Variants of a minibinder against a lipoxygenase PLAT domain

The target is the PLAT domain of the epidermal-type polyunsaturated fatty acid (12S)/(13S)-lipoxygenase from Rattus norvegicus.

Target sequence: GKYKILVVTGDSLLAGSTNLVQLWLVGEHAEADLGKQLRPLRGRKTELEIDVPLHLGRLLVVKLRKHKGLLDSDWFCKWITVQGPGIQGEAFFPCYSWVQGKETIYLPEGTAL

Starting binder sequence: KEAQFRQAERDFRAITGELQRSFVRQFLQNQREKGSISNEEGNRRNDQQREDYYRGNMAVRDAYQRRLAAIIAQ

Backbone model:
Amino acid sequence: GKYKILVVTGDSLLAGSTNLVQLWLVGEHAEADLGKQLRPLRGRKTELEIDVPLHLGRLLVVKLRKHKGLLDSDWFCKWITVQGPGIQGEAFFPCYSWVQGKETIYLPEGTAL
Amino acid sequence: KEAQFRQAERDFRAITGELQRSFVRQFLQNQREKGSISNEEGNRRNDQQREDYYRGNMAVRDAYQRRLAAIIAQ
């Protein structure tokens, strides 16, 4: 089915990143690698729409990994929301952290921190 | 005051980092056991782990804010 993902970056001028960010949607039944399609440099809100041919079930976790280019550029991610098949309203994944380096970050579905 | 703020921040990052690592360990273990445990049991574990994560994070953030306020009041 089709998923709409909204990624919210922090308010400061340095909160965005020149690096590409890889996303995964981890559901009850399957995990979908959405690839390195997130470009948080373009503003405070970044929208992705993608067709996922798998049946994910209830979303449990969003995974993030920032891929540095020539320079590492830190990113302050506030939260991510996901709309898609079987989701009433939006699934909310709070972050409120600097995404640094190339470690994979796991965001459990939840409420604001 | 500056050294106290830095130490408070280092402590906060260390504690929240441990909470994240604990959640990830548990989540990855549940994923490895897929097929060996029922979907219902997996969901129950995941829900409990998520609740523990957010409860811990809220407590640590509250403690951090109180620590900052105490430093400011000196």
């Amino acid at each position: 089915g089709k998923y709409k993902i909204l990624v919210v970056t922090g308010d400061s001028l340095l909160a965005g990143s020149t690096n590409l960010v890889q996303l995964w949607l981890v559901g009850e039944h399957a995990e979908a690698d959405l690839g390195k399609q997130l470009r948080p440099l373009r503003g405070r809100k970044t929208e992705l729409e993608i067709d996922v041919p798998l049946h994910l079930g209830r979303l449990l976790v969003v995974k993030l990994r920032k891929h540095k280019g020539l320079l590492d550029s830190d990113w302050f991610c506030k939260w991510i929301t996901v709309q898609g098949p079987g989701i009433q309203g939006e699934a909310f994944f709070p972050c409120y952290s600097w995404v640094q380096g190339k470690e994979t970050i796991y965001l459990p579905e939840g409420t604001a921190l | 005051k500056e050294a106290q703020f830095r130490q408070a921040e280092r402590d906060f990052r260390a504690i929240t980092g441990e909470l994240q690592r604990s959640f990830v360990r548990q989540f990855l273990q549940n994923q490895r056991e897929k097929g060996s445990i029922s979907n219902e049991e997996g969901n129950r574990r995941n829900d409990q782990q998520r609740e523990d994560y957010y409860r811990g994070n809220m407590a640590v953030r509250d403690a951090y804010q109180r620590r900052l306020a105490a430093i400011i009041a000196q």

All structures and statements about binding here come from computation, not from experiment.

Variant 1 changes Glu9 to Lys in the binder's first helix and is predicted to bind better than the start. Glu9 has no stable contact, whereas Lys9 forms a salt bridge with target Asp74 and lies against target Trp98. A positive charge probably suits this acidic spot better than a negative one. This variant becomes the reference, the design on which further mutations are made.

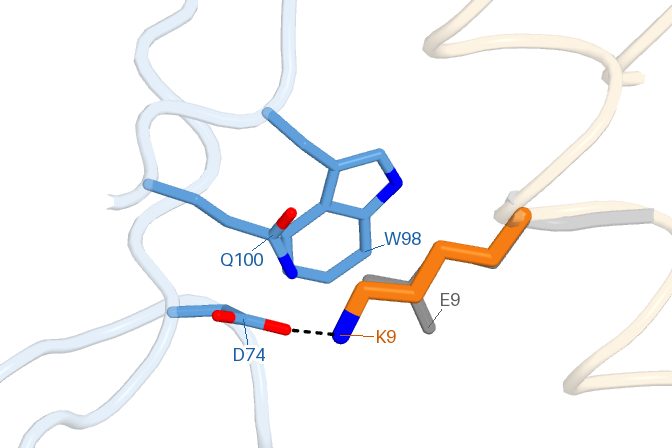
Glu9 to Lys near target Asp74, Trp98 and Gln100, with the old side chain gray, the new one orange and target residues blue. Here and below, any dashes link polar atoms that lie close in one sampled model; the text follows the consensus of the predictions, so the two can differ.

Variant 2 combines Lys9 to Phe with Arg61 to Tyr in the second helix, and comes out far behind in the prediction. In the reference, Lys9 pairs with target Asp74 and Arg61 rests on target Tyr96. The variant cannot be placed reliably, and this comparison does not separate the two mutations.

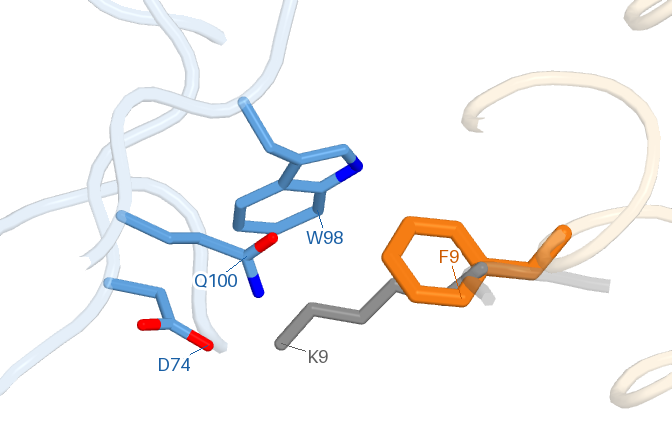
Lys9 to Phe, with target Asp74, Trp98 and Gln100.

Variant 3, Thr16 to His in the first helix, is predicted to bind worse. His16 presses on target Ser97, which threonine only grazes, but binder Lys9 loses its packing against target Asp74 and binder Arg13 its hydrogen bond to target Gln100. The ring may disturb these neighbours, although salt bridges gained elsewhere leave the explanation uncertain.

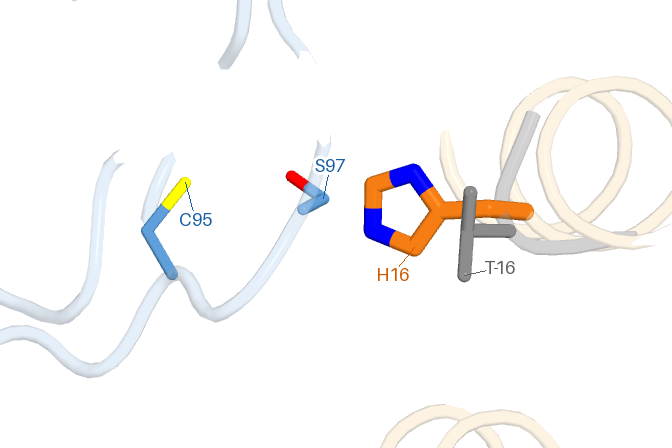
Thr16 to His, with target Cys95 and Ser97.

Variant 4 changes Phe27 to Arg in the first helix and falls far behind in the prediction. Phe27 lies against target Val61 and Tyr106, and with arginine no dependable binding mode emerges. This largely nonpolar patch probably accommodates a charged group poorly.

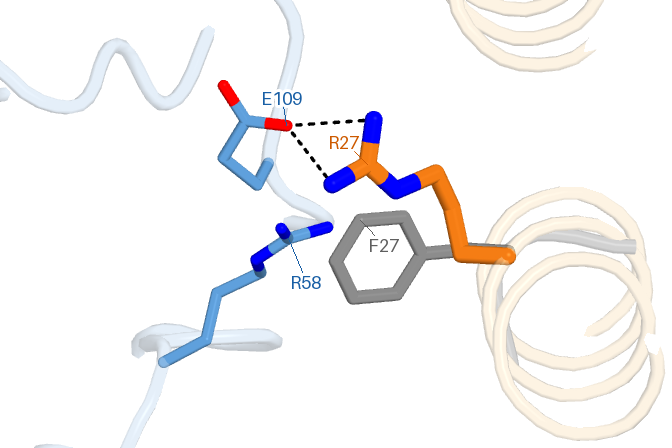
Phe27 to Arg, with target Arg58 and Glu109.

Variant 5 carries Lys9 to Phe alone and is predicted to bind far worse. This mutation is enough to leave the binder's position uncertain. Phenylalanine cannot pair with target Asp74, but neither can the starting glutamate, so the bulky ring may also fit badly.

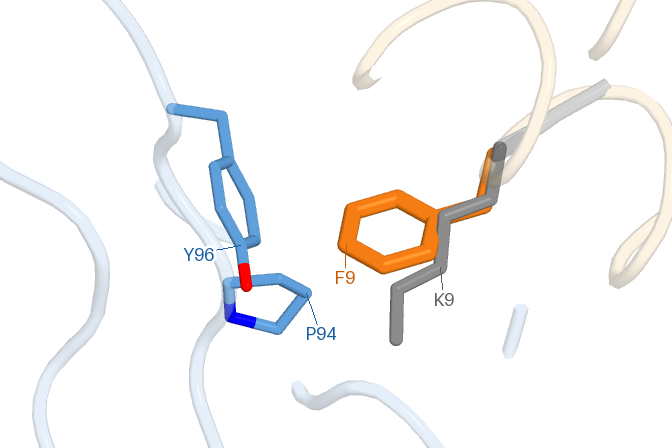
Lys9 to Phe, with target Pro94 and Tyr96.

Variant 6 changes Asn39 to Gln, Asn43 to Arg and Arg61 to Tyr, all in the second helix, and comes out far ahead in the prediction. Position 43 goes from brushing target Arg58 to forming a salt bridge with target Glu28. Tyr61 keeps the contact with target Tyr96 and adds target Phe76, while position 39 stays unengaged. Charge pairing and aromatic packing plausibly both contribute, though neither is isolated. All three mutations enter the reference.

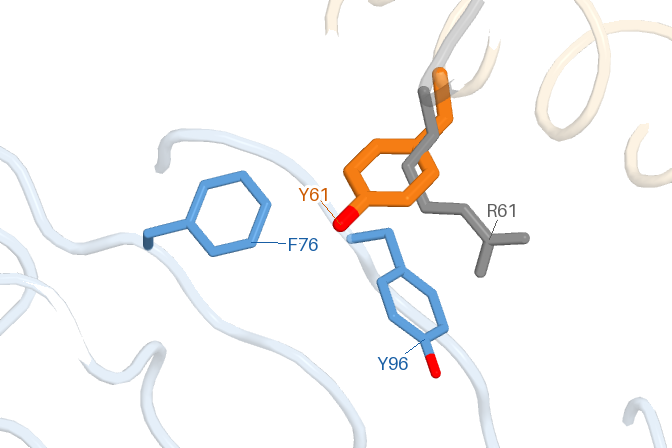
Arg61 to Tyr, with target Phe76 and Tyr96.

With Phe23 to Asn and Arg50 to Asn, one in each helix, variant 7 is predicted to bind far worse. In the reference, Phe23 covers target Val61, Tyr106 and Pro108, while Arg50 touches Pro108 and hydrogen-bonds to the backbone of target Glu109. The variant yields no trustworthy complex, perhaps because asparagine supplies neither the nonpolar surface nor the reach.

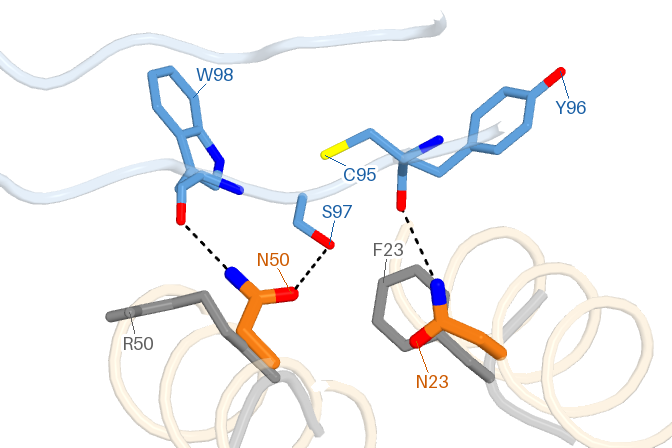
Arg50 to Asn and Phe23 to Asn, with target Cys95, Tyr96, Ser97 and Trp98.

Variant 8 changes Phe12 to Ile, Thr16 to Gln and Phe23 to Trp in the first helix, and comes out about level in the prediction. Ile12 gives up most of the packing on target Ser97 and Trp98, while Gln16 adds hydrogen bonds to Ser97 and the backbone of target Tyr96. Trp23 still meets target Val61 and Pro108, and trades packing on target Tyr106 for a hydrogen bond to its backbone. Gains and losses may cancel, and the reference is unchanged.

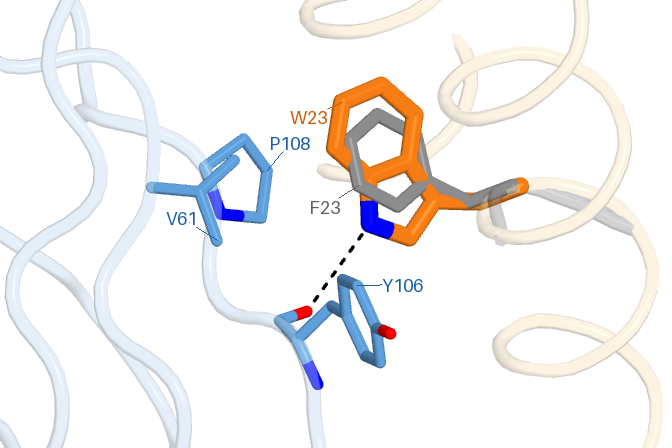
Phe23 to Trp, with target Val61, Tyr106 and Pro108.

Gln20 to Ile in the first helix and Tyr54 to Ser in the second put variant 9 far behind in the prediction. In the reference, Gln20 contacts target Ile105 and Tyr106, and Tyr54 spans target Pro94, Pro108, Gly110 and Leu113. Each also hydrogen-bonds to the target backbone. Isoleucine has no polar side chain and serine is much shorter than tyrosine, and either could explain why no reliable arrangement is found.

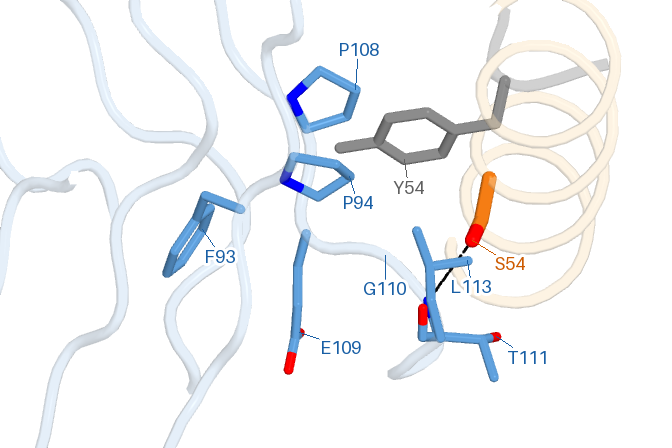
Tyr54 to Ser, with target residues including Pro94, Pro108, Gly110 and Leu113.

Variant 10, with Lys9 to Val, Arg13 to Tyr and Thr16 to Tyr along the first helix, is predicted to bind far worse. It removes both positive charges that pair with target Asp74 in the reference and adds bulk beside target Ser97. Either change may matter, but the modelled complex is too uncertain to show new contacts.

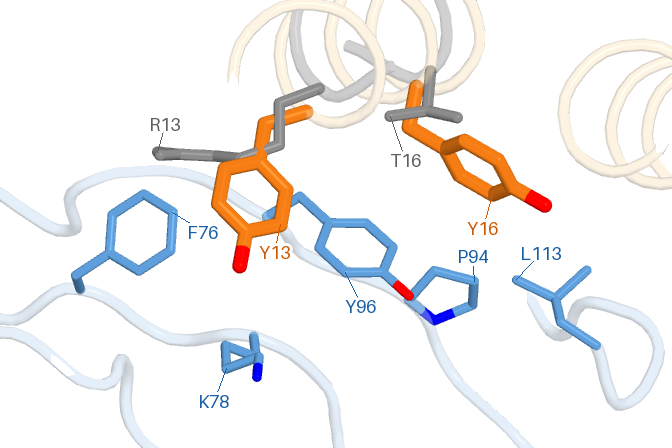
Arg13 to Tyr and Thr16 to Tyr, with target Phe76, Lys78, Pro94, Tyr96 and Leu113.

Variant 11 changes Lys9 to Arg, Arg13 to Asn and Gln20 to Tyr, and comes out far behind in the prediction. Tyr20 retains the hydrogen bond to the backbone of target Tyr106, but the binder shifts. Positions 9 and 13 release target Asp74 and Trp98, and binder Phe12 also loses its packing. A positive charge at position 9 thus appears insufficient in this combination.

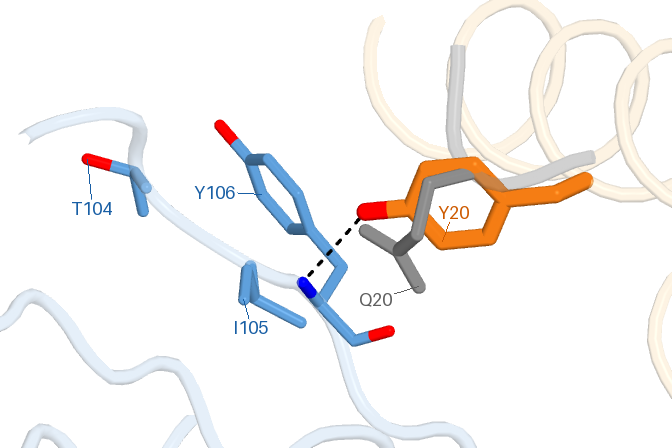
Gln20 to Tyr, with target Thr104, Ile105 and Tyr106.

Variant 12 changes Asn46 to Phe and Glu51 to Ile in the second helix and is predicted to bind better. Asn46 only skims target Leu60, whereas Phe46 sits against target Leu60, Val61 and Pro108. Ile51 reaches target Leu113, where glutamate has no lasting contact. Fuller coverage of nonpolar surface is the likely reason, and both mutations are carried forward.

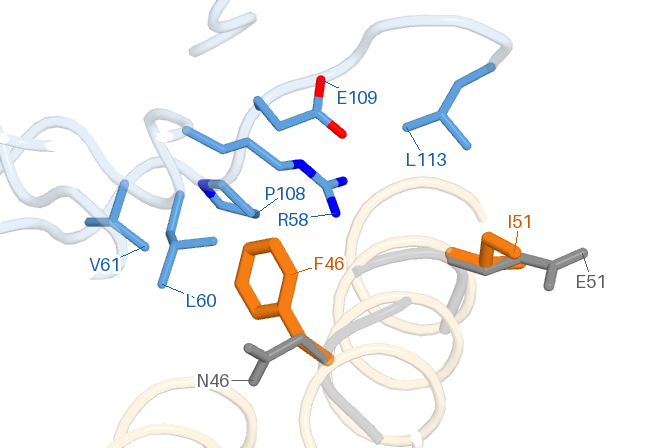
Asn46 to Phe and Glu51 to Ile, with target residues including Leu60, Val61, Pro108 and Leu113.

With Phe46 to Leu and Asn57 to Phe in the second helix, variant 13 comes out behind in the prediction. Leu46 keeps target Leu60 but no longer reaches Val61 or Pro108. Phe57 exchanges a hydrogen bond to the backbone of target Cys95 for packing on target Tyr96, and binder Phe12 disengages from target Ser97 and Trp98. Either mutation could be responsible, and neither is kept.

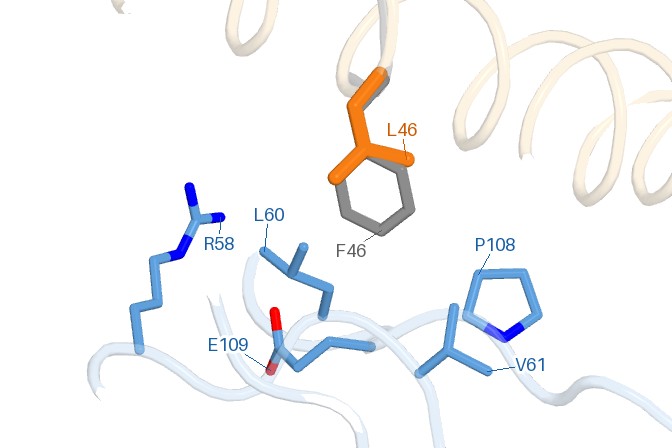
Phe46 to Leu, with target Arg58, Leu60, Val61, Pro108 and Glu109.

Variant 14 changes Arg13 to Ser and Glu18 to Ala in the first helix and Val60 to Ala in the second, and is predicted to bind slightly better. Ser13 loses the salt bridge to target Asp74 and most contact with target Trp98 and Gln100, while positions 18 and 60 remain unengaged. The contacts do not explain the small gain. This variant becomes the reference.

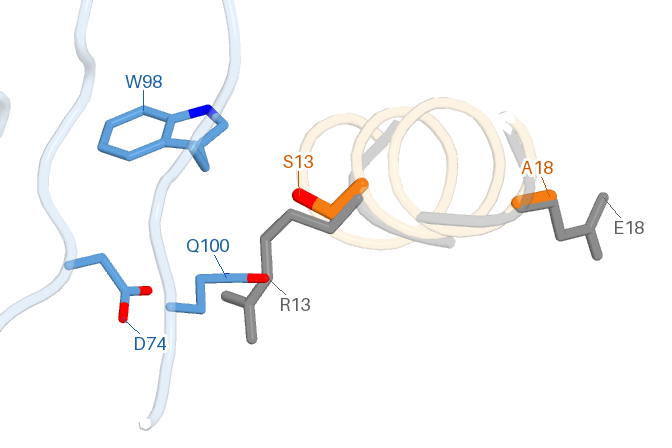
Arg13 to Ser and Glu18 to Ala, with target Asp74, Trp98 and Gln100.

Variant 15, with Phe12 to Ile, Phe23 to Tyr and Val24 to Trp in the first helix, is predicted to bind far worse. Ile12 only grazes target Tyr96 and Trp98, and Tyr23 keeps target Pro108 but loses Val61 and Tyr106. Trp24 adds target Val61 to the existing Tyr106 contact, while binder Gln20 and Phe27 lose their hold on Tyr106. The larger rings may crowd this patch, and the mutations are not retained.

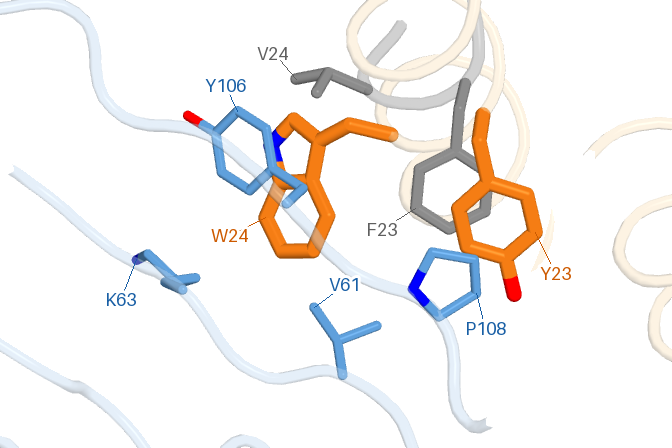
Phe23 to Tyr and Val24 to Trp, with target Val61, Lys63, Tyr106 and Pro108.

The best design overall is variant 14, which has a confidently modelled interface and is predicted to bind far better than the start. It carries Lys9, Ser13, Ala18, Gln39, Arg43, Phe46, Ile51, Ala60 and Tyr61.

Final binder sequence: KEAQFRQAKRDFSAITGALQRSFVRQFLQNQREKGSISQEEGRRRFDQQRIDYYRGNMAAYDAYQRRLAAIIAQ

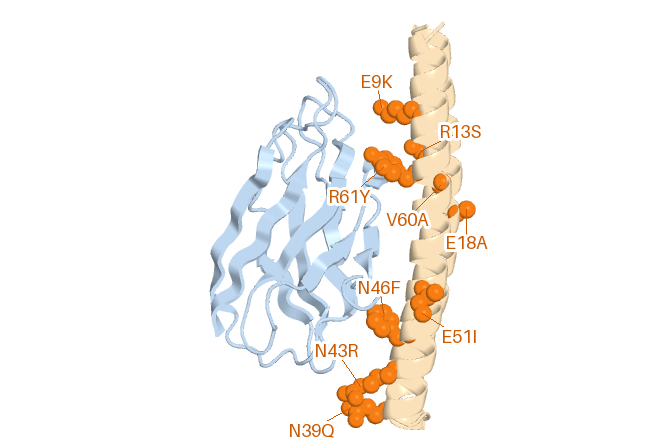
The final complex, with the target pale blue, the binder pale orange and side chains that differ from the start as orange spheres.

The predictions favor a nonpolar centre in which binder Phe23, Val24, Phe27, Phe46 and Tyr53 together cover target Leu60, Val61, Tyr106 and Pro108. Further aromatic side chains extend it, with Phe12 on target Trp98, Tyr54 on target Pro94 and Leu113, and Tyr61 on target Phe76 and Tyr96. Long polar side chains, Gln20 and Arg50, reach the target backbone at Tyr106 and Glu109, while Lys9 and Arg43 pair with target Asp74 and Glu28. Arginine at position 13 appears dispensable.

The single mutations argue against phenylalanine at binder position 9, histidine at 16 and arginine at 27. Less certainly, because the evidence comes from combined mutations, the predictions disfavor shrinking positions 23, 46, 50 or 54, replacing Gln20, and enlarging positions 23 and 24 together.